# Reading an antibody interface with a HigA antidote protein

Target, a HigA-family addiction module antidote protein from an Alphaproteobacteria bacterium: MAAMTARHETIKPAHPGEHLREDYIPALKRAGVTLSGLARNLRTSRNNLNLILDARRGVSPEMAVKLAAVFPHTTPEFWANMQSNHDLWLARKTVDTSGITAVAVGQQAV

Starting antibody Fv: VH: EVQLVESGGGLVQPGGSLRLSCAASGYTIDSYVLHWVRQAPGKGLEWVARVEDGPDDISYNQKFKGRFTLSVDNSKNTAYLQMNSLRAEDTAVYYCARQALDWWGQGTLVTVSS VL: DIQMTQSPSSLSASVGDRVTITCRSSQSLLYSDGKNYLHWYQQKPGKAPKLLIYTASNLQSGVPSRFSGSGSGTDFTLTISSLQPEDFATYFCSQYLELPWTFGQGTKVEIK

Backbone model:
């Protein structure tokens, strides 16, 4: 069993695009800002924004900075860390580490 | 500077039609929800319709269903309200406004009279 | 539809007076995000409404600090702490929680 990755495997981290779609877009729409307006403010295409909202494209560090500027109660690290947590969770599920051998760095090799 | 300027109001006979325009400047018109709101002389305000992100994202007050049509021409940065089958009770100042009615134009008067 | 009822319909006041206008909605305007979806507007004759207070209690940019909004749920208040000559106008509340967006009937503030 995956030993100390249980937190990441039992707590499915949200994709930042899903978080944006579910927790921020409704409030933005109630404030009267359209998705086209958000994409324009983020200096990105509507298509790229849609791919992010559909969790088909990740939030880059550049986009994380822009999202924090639009949503000032968030930080670039908030968005970037969420993306990293999601990516690592997915990688742990999909990457085959059989055959990879641990190396004792900072110790004499056995 | 953000501005919304309505035009196209005037005198029209009952049963007639009129198209109002709302020209936006200082921002790109489809960046924010755009509304039409009206105020009959000496009366309160009444929400008419709004558009969010395109022609399939338009909502109407049921009171005006089938008679009024909102559209947007992004190339002209302008919204339109097509009003058909006009009645005396449609006499009002018609405003365009954006977002959650944060910014308003100055209005255009529509008078429906014989 | 959500009905909005204002009180009083009109009032007479002098410069310097504290003025309080109330607005009641037929159902709660408090949404699950913790915000009350209510605006206050000022309208002078022949002019468009001007937003004063958004989301029940937040002062719009460029609006003097003598204006304040309070309340939650179904009961809301607009307060003018010291009435100025330019404040004689009609005031409206509105809800923007659900369509159709609806407005109070207005409160006319007149010179005593």
């Amino acid at each position: 069993m995956a030993a100390m990755t249980a937190r990441h495997e039992t707590i499915k981290p949200a994709h930042p695009g899903e978080h944006l779609r579910e927790d921020y877009i409704p409030a933005l729409k109630r404030a009267g800002v359209t998705l086209s307006g958000l994409a324009r403010n983020l200096r990105t295409s509507r298509n790229n924004l849609n791919l992010i909202l559909d969790a088909r494209r990740g939030v880059s560090p550049e986009m994380a900075v822009k999202l924090a500027a639009v949503f000032p109660h968030t930080t670039p690290e908030f968005w970037a860390n969420m993306q990293s947590n999601h990516d690592l969770w997915l990688a742990r599920k999909t990457v085959d580490t059989s055959g990879i051998t641990a190396v004792a760095v900072g110790q004499q090799a056995v | 500077e953000v501005q919304l300027v309505e035009s196209g109001g005037g005198l029209v006979q009952p049963g007639g039609s009129l198209r109002l325009s709302c020209a936006a400047s200082g921002y790109t018109i489809d960046s924010y929800v755009l509304h039409w709101v009206r105020q009959a002389p000496g009366k309160g305000l009444e929400w008419v319709a709004r558009v969010e992100d395109g022609p399939d994202d338009i909502s109407y007050n049921q009171k005006f269903k089938g008679r009024f049509t909102l559209s947007v021409d992004n190339s002209k940065n302008t919204a339109y309200l097509q009003m058909n089958s006009l009645r005396a009770e449609d006499t009002a100042v018609y405003y365009c406004a954006r977002q959650a009615l944060d910014w308003w134009g100055q209005g255009t008067l529509v008078t429906v009279s014989s | 539809d959500i009905q909005m009822t204002q009180s009083p319909s009109s009032l007479s006041a002098s410069v310097g007076d504290r003025v309080t206008i109330t607005c009641r909605s037929s159902q709660s305007l408090l949404y699950s995000d913790g915000k009350n979806y209510l605006h206050w507007y000022q309208q002078k004759p022949g002019k468009a409404p001007k937003l004063l207070i958004y989301t029940a209690s937040n002062l719009q940019s460029g609006v003097p600090s003598r204006f304040s909004g309070s309340g939650s749920g179904t009961d809301f208040t607009l307060t003018i702490s010291s009435l100025q000559p330019e404040d004689f106008a009609t005031y409206f509340c509105s809800q923007y929680l659900e369509l159709p967006w609806t407005f109070g009937q207005g409160t006319k503030v007149e010179i005593k």

The site centers on a short target loop, Gly32–Val33–Thr34, flanked by helical residues including Arg30, Arg40 and Arg46. The heavy chain meets the loop, Arg40 and Arg46, while the light chain meets Arg30. Numbering is sequential along each chain.

All structures here are computed, and each mutation's effect is inferred from the modelled interface rather than measured. Every step starts from the running best and is compared with it.

## CDR-H1 and its neighbors along the target loop

Step 1 combines heavy-chain T28A and D30I. Thr28 rests against target Arg40, while Asp30 forms a salt bridge with that arginine and a backbone hydrogen bond with target Thr34. Predicted affinity decreases sharply. The variant has no reliable placement; losing the negative charge is a plausible cause, but the two mutations are not separated here.

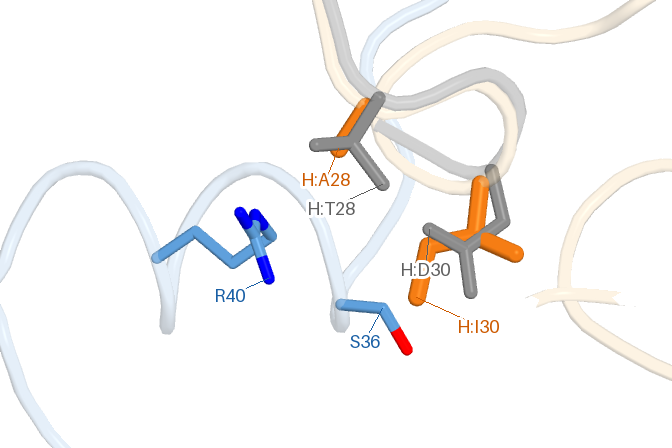
Heavy-chain T28A and D30I near target Ser36 and Arg40, with old side chains gray, new ones orange and target residues blue. The close-ups each come from a single predicted structure, whose polar contacts are dashed; the text counts only contacts that most of the models share.

Step 2 makes heavy-chain Y32H, changing a tyrosine that lies against target Val33. The variant is predicted to bind far worse, and its position is uncertain. Histidine is smaller and more polar, so it probably covers the nonpolar valine poorly.

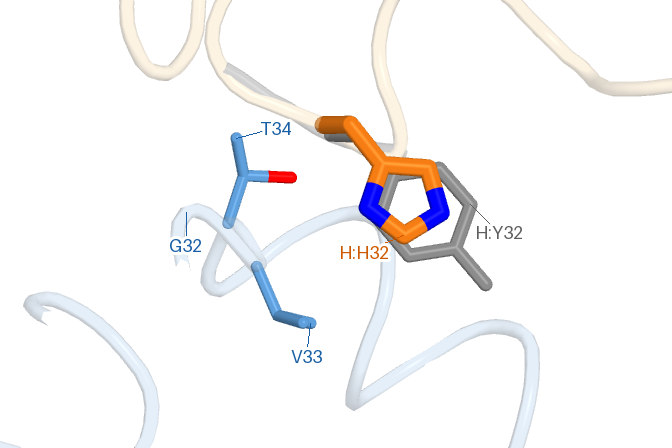
Heavy-chain Y32H beside target Gly32, Val33 and Thr34.

Step 3 pairs heavy-chain S31P and A100S. Ser31 hydrogen-bonds to target Arg40 and, backbone to backbone, to target Thr34; Ala100 only grazes target Arg30 and Ala31. The pair is predicted to impair binding severely, leaving no dependable contacts to inspect. Proline lacks both a hydroxyl and a backbone NH and restricts loop shape, which makes it the likelier culprit.

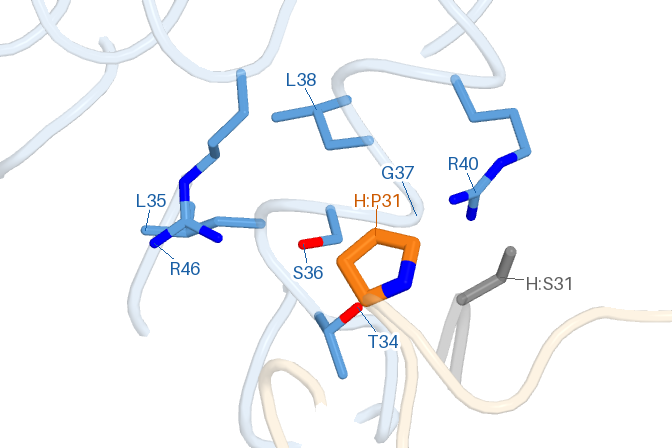
Heavy-chain S31P, laid onto the earlier design's pose, near target Thr34, Gly37 and Arg40.

Step 4 tries heavy-chain S31H with light-chain D33S. The serine bonds to target Thr34 and Arg40, and the aspartate brushes target Arg30. This is a much poorer predicted binder, with no trustworthy arrangement. Histidine may be too bulky so close to the target backbone, although the light-chain mutation could contribute.

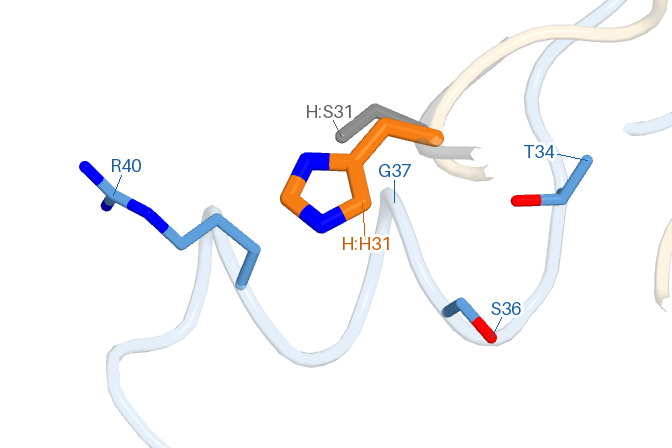
Heavy-chain S31H among target Thr34, Ser36, Gly37 and Arg40.

Step 5 combines heavy-chain T28A and V33I. Thr28 touches target Arg40, and Val33 sits against target Gly32, their backbones hydrogen-bonded. Predicted affinity increases, and both mutations enter the running best. Ala28 and Ile33 keep those contacts, and heavy-chain Glu52 gains a salt bridge with target Lys29. Isoleucine's extra carbon may adjust the local fit, though neither mutation can claim the credit alone. Since Ala28 is tolerated here, suspicion for step 1 falls more heavily on D30I.

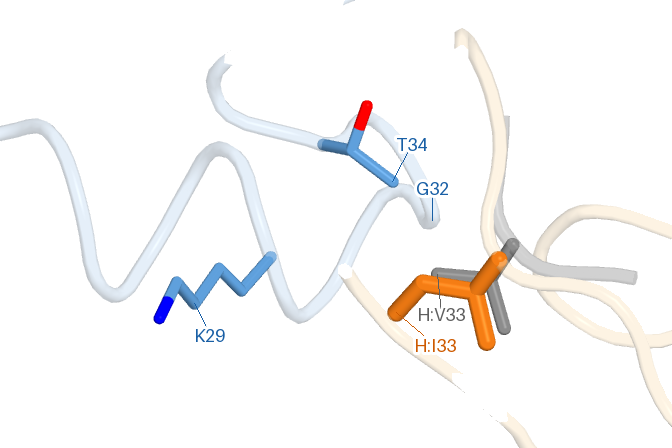
Heavy-chain V33I with target Lys29, Gly32 and Thr34.

## Heavy-chain contacts on either side of the loop

Step 6 makes heavy-chain D53L and Q99Y. Asp53 touches target Thr34, hydrogen-bonds to the target's Leu35 and Ser36 backbone and Ser36 side chain, and forms a salt bridge with target Arg46. Gln99 meets target Gly32 and hydrogen-bonds to the backbone of target Ala31. The variant is expected to be a far weaker binder and cannot be placed with confidence. Leucine's side chain can make none of aspartate's polar bonds, and tyrosine may crowd the loop; either could matter.

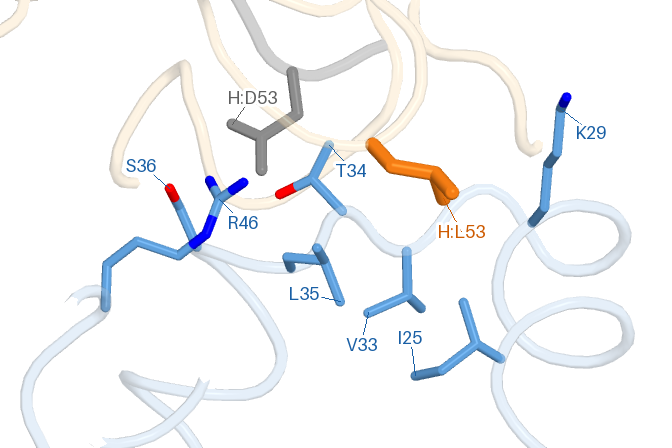
Heavy-chain D53L near target Thr34, Leu35, Ser36 and Arg46.

Step 7 introduces heavy-chain D30A and Y32I. Asp30 engages target Thr34 and Arg40, while Tyr32 covers target Val33. Predicted affinity decreases steeply, and no convincing complex emerges. Removing a charge and an aromatic ring together probably deprives CDR-H1 of support, in unknown proportions.

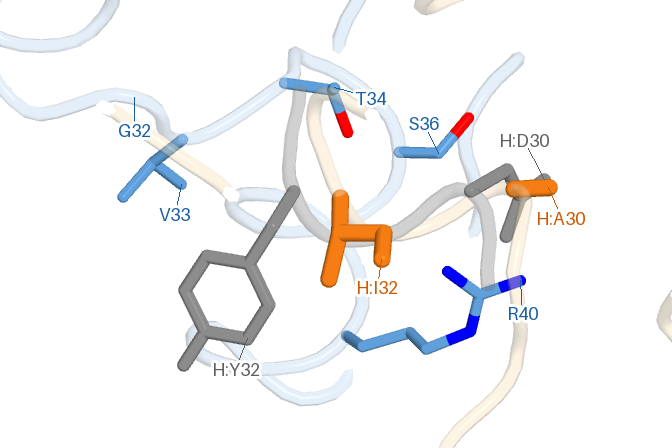
Heavy-chain D30A and Y32I, laid onto the earlier design's pose, near target Val33, Thr34 and Arg40.

## The light chain, CDR-H2 and CDR-H3

Step 8 makes light-chain Y31F and D33N. Tyr31 leans on target Arg30, while Asp33 now has no consistent target contact. The pair is predicted to improve binding and is carried forward. Phe31 stays against the arginine, Asn33 remains unengaged, and light-chain Tyr96 gains a backbone hydrogen bond to target Arg30. The ring evidently suffices without its hydroxyl. Either mutation might help the light chain settle around the arginine.

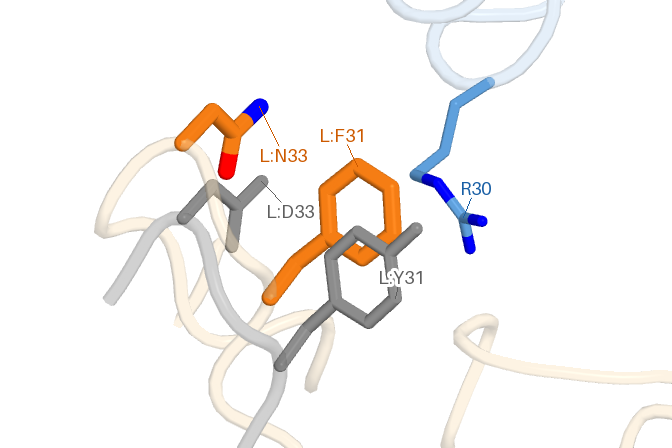
Light-chain Y31F and D33N beside target Arg30.

Step 9 couples heavy-chain D53L with light-chain E98Q. Asp53 contacts target Thr34, Leu35 and Arg46; Glu98 has no steady partner on the target. The design is predicted to bind much worse. Leu53 merely skims the site, and Gln98 still makes no lasting contact. Heavy-chain Ile33 and Glu52 gain packing against target Lys29, apparently too little to offset the lost hydrogen bonding and salt bridge.

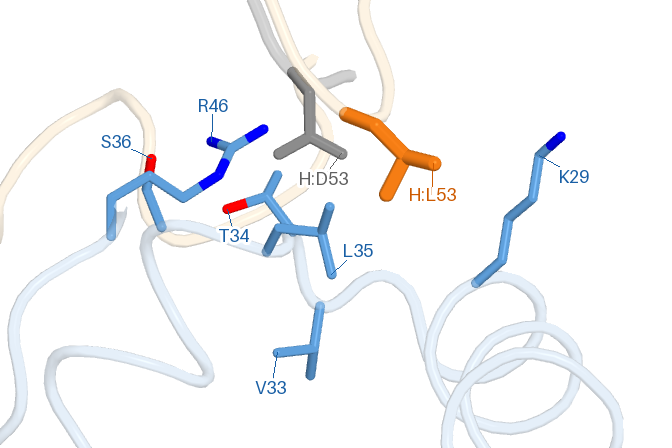
Heavy-chain D53L with target Lys29, Thr34, Leu35 and Arg46.

Step 10 joins heavy-chain Q99Y to light-chain L97N. Gln99 rests on target Gly32, and Leu97 makes a backbone hydrogen bond to target Arg30. A large decrease in predicted affinity follows. Both contacts survive, and Asn97 even adds a hydrogen bond to the arginine, so the contacts do not explain the result. Q99Y, shared with step 6, is suspect but not isolated.

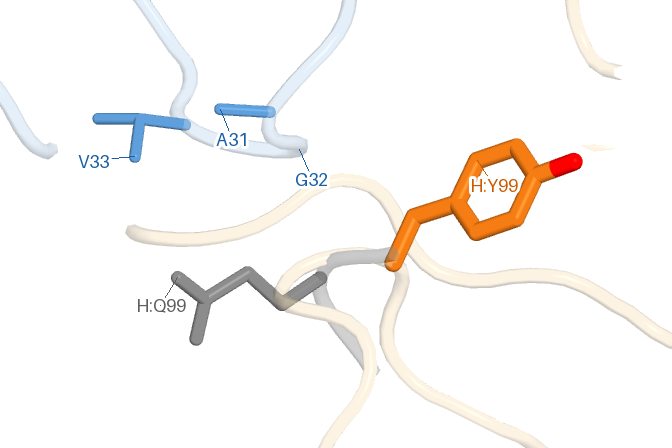
Heavy-chain Q99Y beside target Ala31, Gly32 and Val33.

Step 11 makes heavy-chain Q99G alone, removing the side chain that meets target Gly32. The variant is predicted to bind better and becomes the running best. Gly99 has only glancing contact with target Ala31 and Gly32. Extra room or backbone freedom may let neighboring residues seat better, a reading consistent with both Q99Y variants.

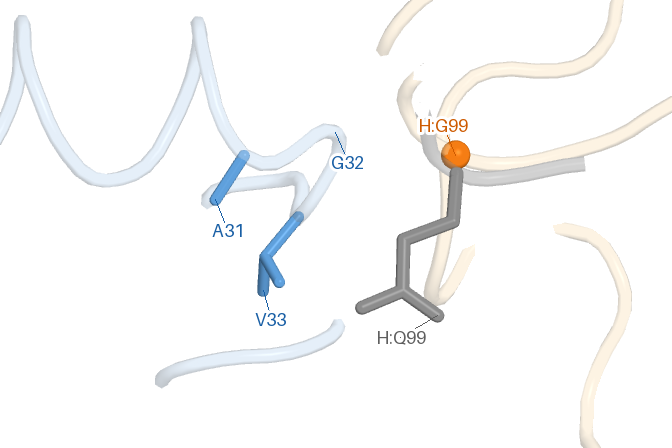
Heavy-chain Q99G beside target Ala31, Gly32 and Val33.

## Around the target's arginines

Step 12 tries light-chain F31W, enlarging the ring that lies against target Arg30. Predicted affinity is essentially unchanged, and the running best keeps Phe31. Tryptophan makes the same contact, suggesting that a single ring already supplies the useful surface.

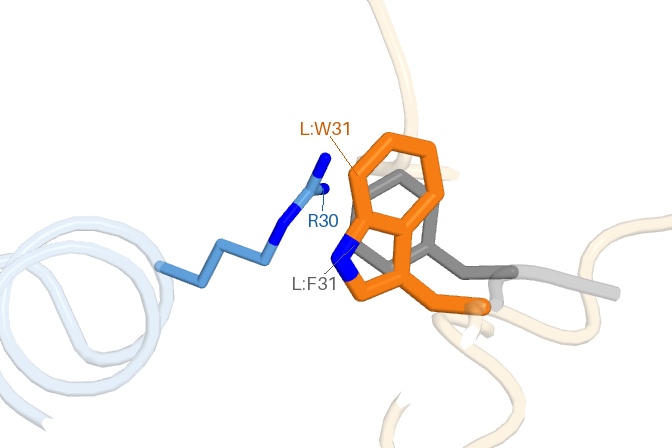
Light-chain F31W next to target Arg30.

Step 13 makes heavy-chain D53L by itself. Here Asp53 touches target Thr34, hydrogen-bonds to target Leu35 and Ser36, and pairs with target Arg46. The result is a poorer predicted binder. Leu53 retains only a faint contact with Thr34. Aspartate probably suits this spot because its carboxylate can accept hydrogen bonds at the start of a helix while balancing the arginine's charge. Leucine is similar in shape but does neither.

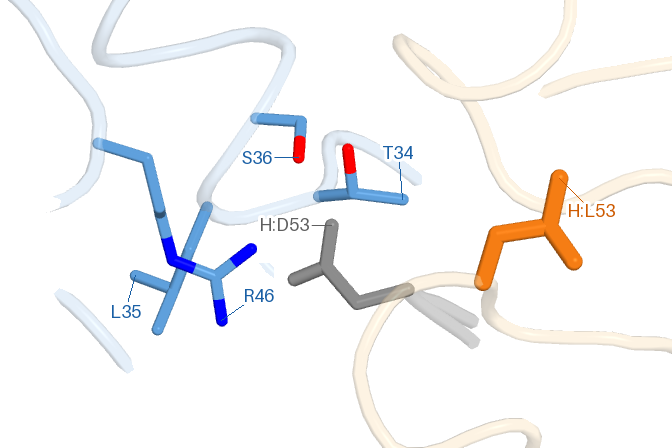
Heavy-chain D53L facing target Thr34, Leu35, Ser36 and Arg46.

Step 14 makes heavy-chain D30G, where aspartate has a backbone hydrogen bond to target Thr34 and a salt bridge with target Arg40. The mutation is predicted to impair binding. Glycine preserves the backbone bond but loses the bridge. That points to the charge as important, in agreement with steps 1 and 7, though added flexibility may also cost something.

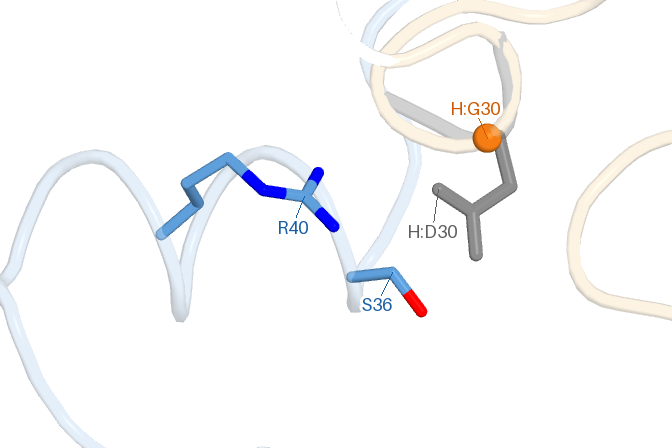
Heavy-chain D30G near target Ser36 and Arg40.

Step 15 combines heavy-chain Y32S and light-chain L97W. Tyr32 covers target Val33, and Leu97 has its backbone hydrogen bond to target Arg30. The variant is expected to be a much weaker binder. Ser32 hardly reaches target Gly32 and Thr34, and Trp97 only grazes target Arg30, although heavy-chain Asp53 gains packing against target Leu35. Either the lost ring contact or the lost hydrogen bond could be responsible; the former would agree with step 2.

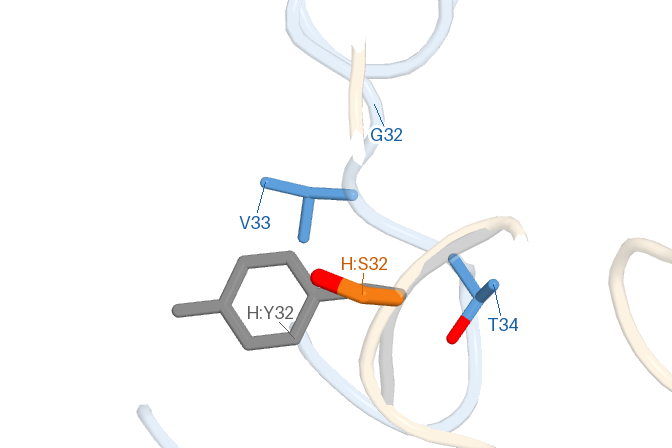
Heavy-chain Y32S beside target Gly32, Val33 and Thr34.

## What this target wants from a binder

The overall best design comes from step 11 and carries heavy-chain T28A, V33I and Q99G with light-chain Y31F and D33N. It is predicted to bind far better than the start, and its interface is modelled with confidence.

Final sequence: VH: EVQLVESGGGLVQPGGSLRLSCAASGYAIDSYILHWVRQAPGKGLEWVARVEDGPDDISYNQKFKGRFTLSVDNSKNTAYLQMNSLRAEDTAVYYCARGALDWWGQGTLVTVSS VL: DIQMTQSPSSLSASVGDRVTITCRSSQSLLFSNGKNYLHWYQQKPGKAPKLLIYTASNLQSGVPSRFSGSGSGTDFTLTISSLQPEDFATYFCSQYLELPWTFGQGTKVEIK

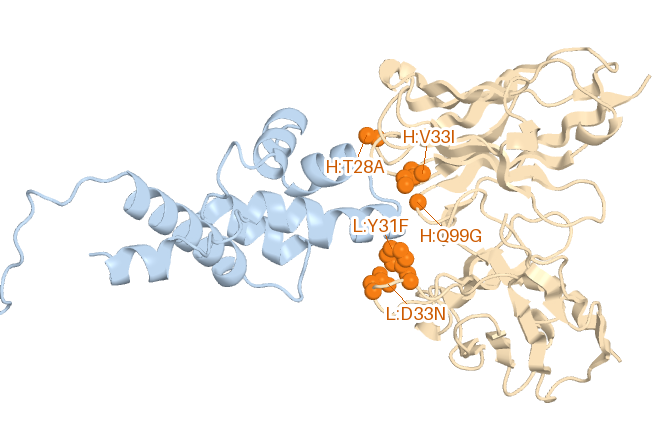
The final complex, with the target pale blue, the binder pale orange and side chains that differ from the start shown as orange spheres.

The predictions favor a binder that follows the target loop backbone to backbone, using heavy-chain Ser31 against target Thr34 and heavy-chain Ile33 against target Gly32. Between them, heavy-chain Tyr32 covers target Val33. Acidic side chains answer the surrounding positive charges: heavy-chain Asp30, Glu52 and Asp53 pair with target Arg40, Lys29 and Arg46, respectively. Glycine is favored at heavy-chain position 99, and alanine suffices at 28.

Around target Arg30, the favored design offers aromatic rings from light-chain Phe31, Tyr37 and Tyr96, plus backbone hydrogen bonds involving light-chain Tyr96 and Leu97. A larger ring at light-chain position 31 brings no evident gain.

The predictions argue most directly against removing the heavy-chain carboxylates at 30 and 53 or replacing heavy-chain Tyr32. On the less certain evidence of paired mutations, they also discourage proline or histidine at heavy-chain 31, tyrosine at heavy-chain 99, and asparagine or tryptophan at light-chain 97.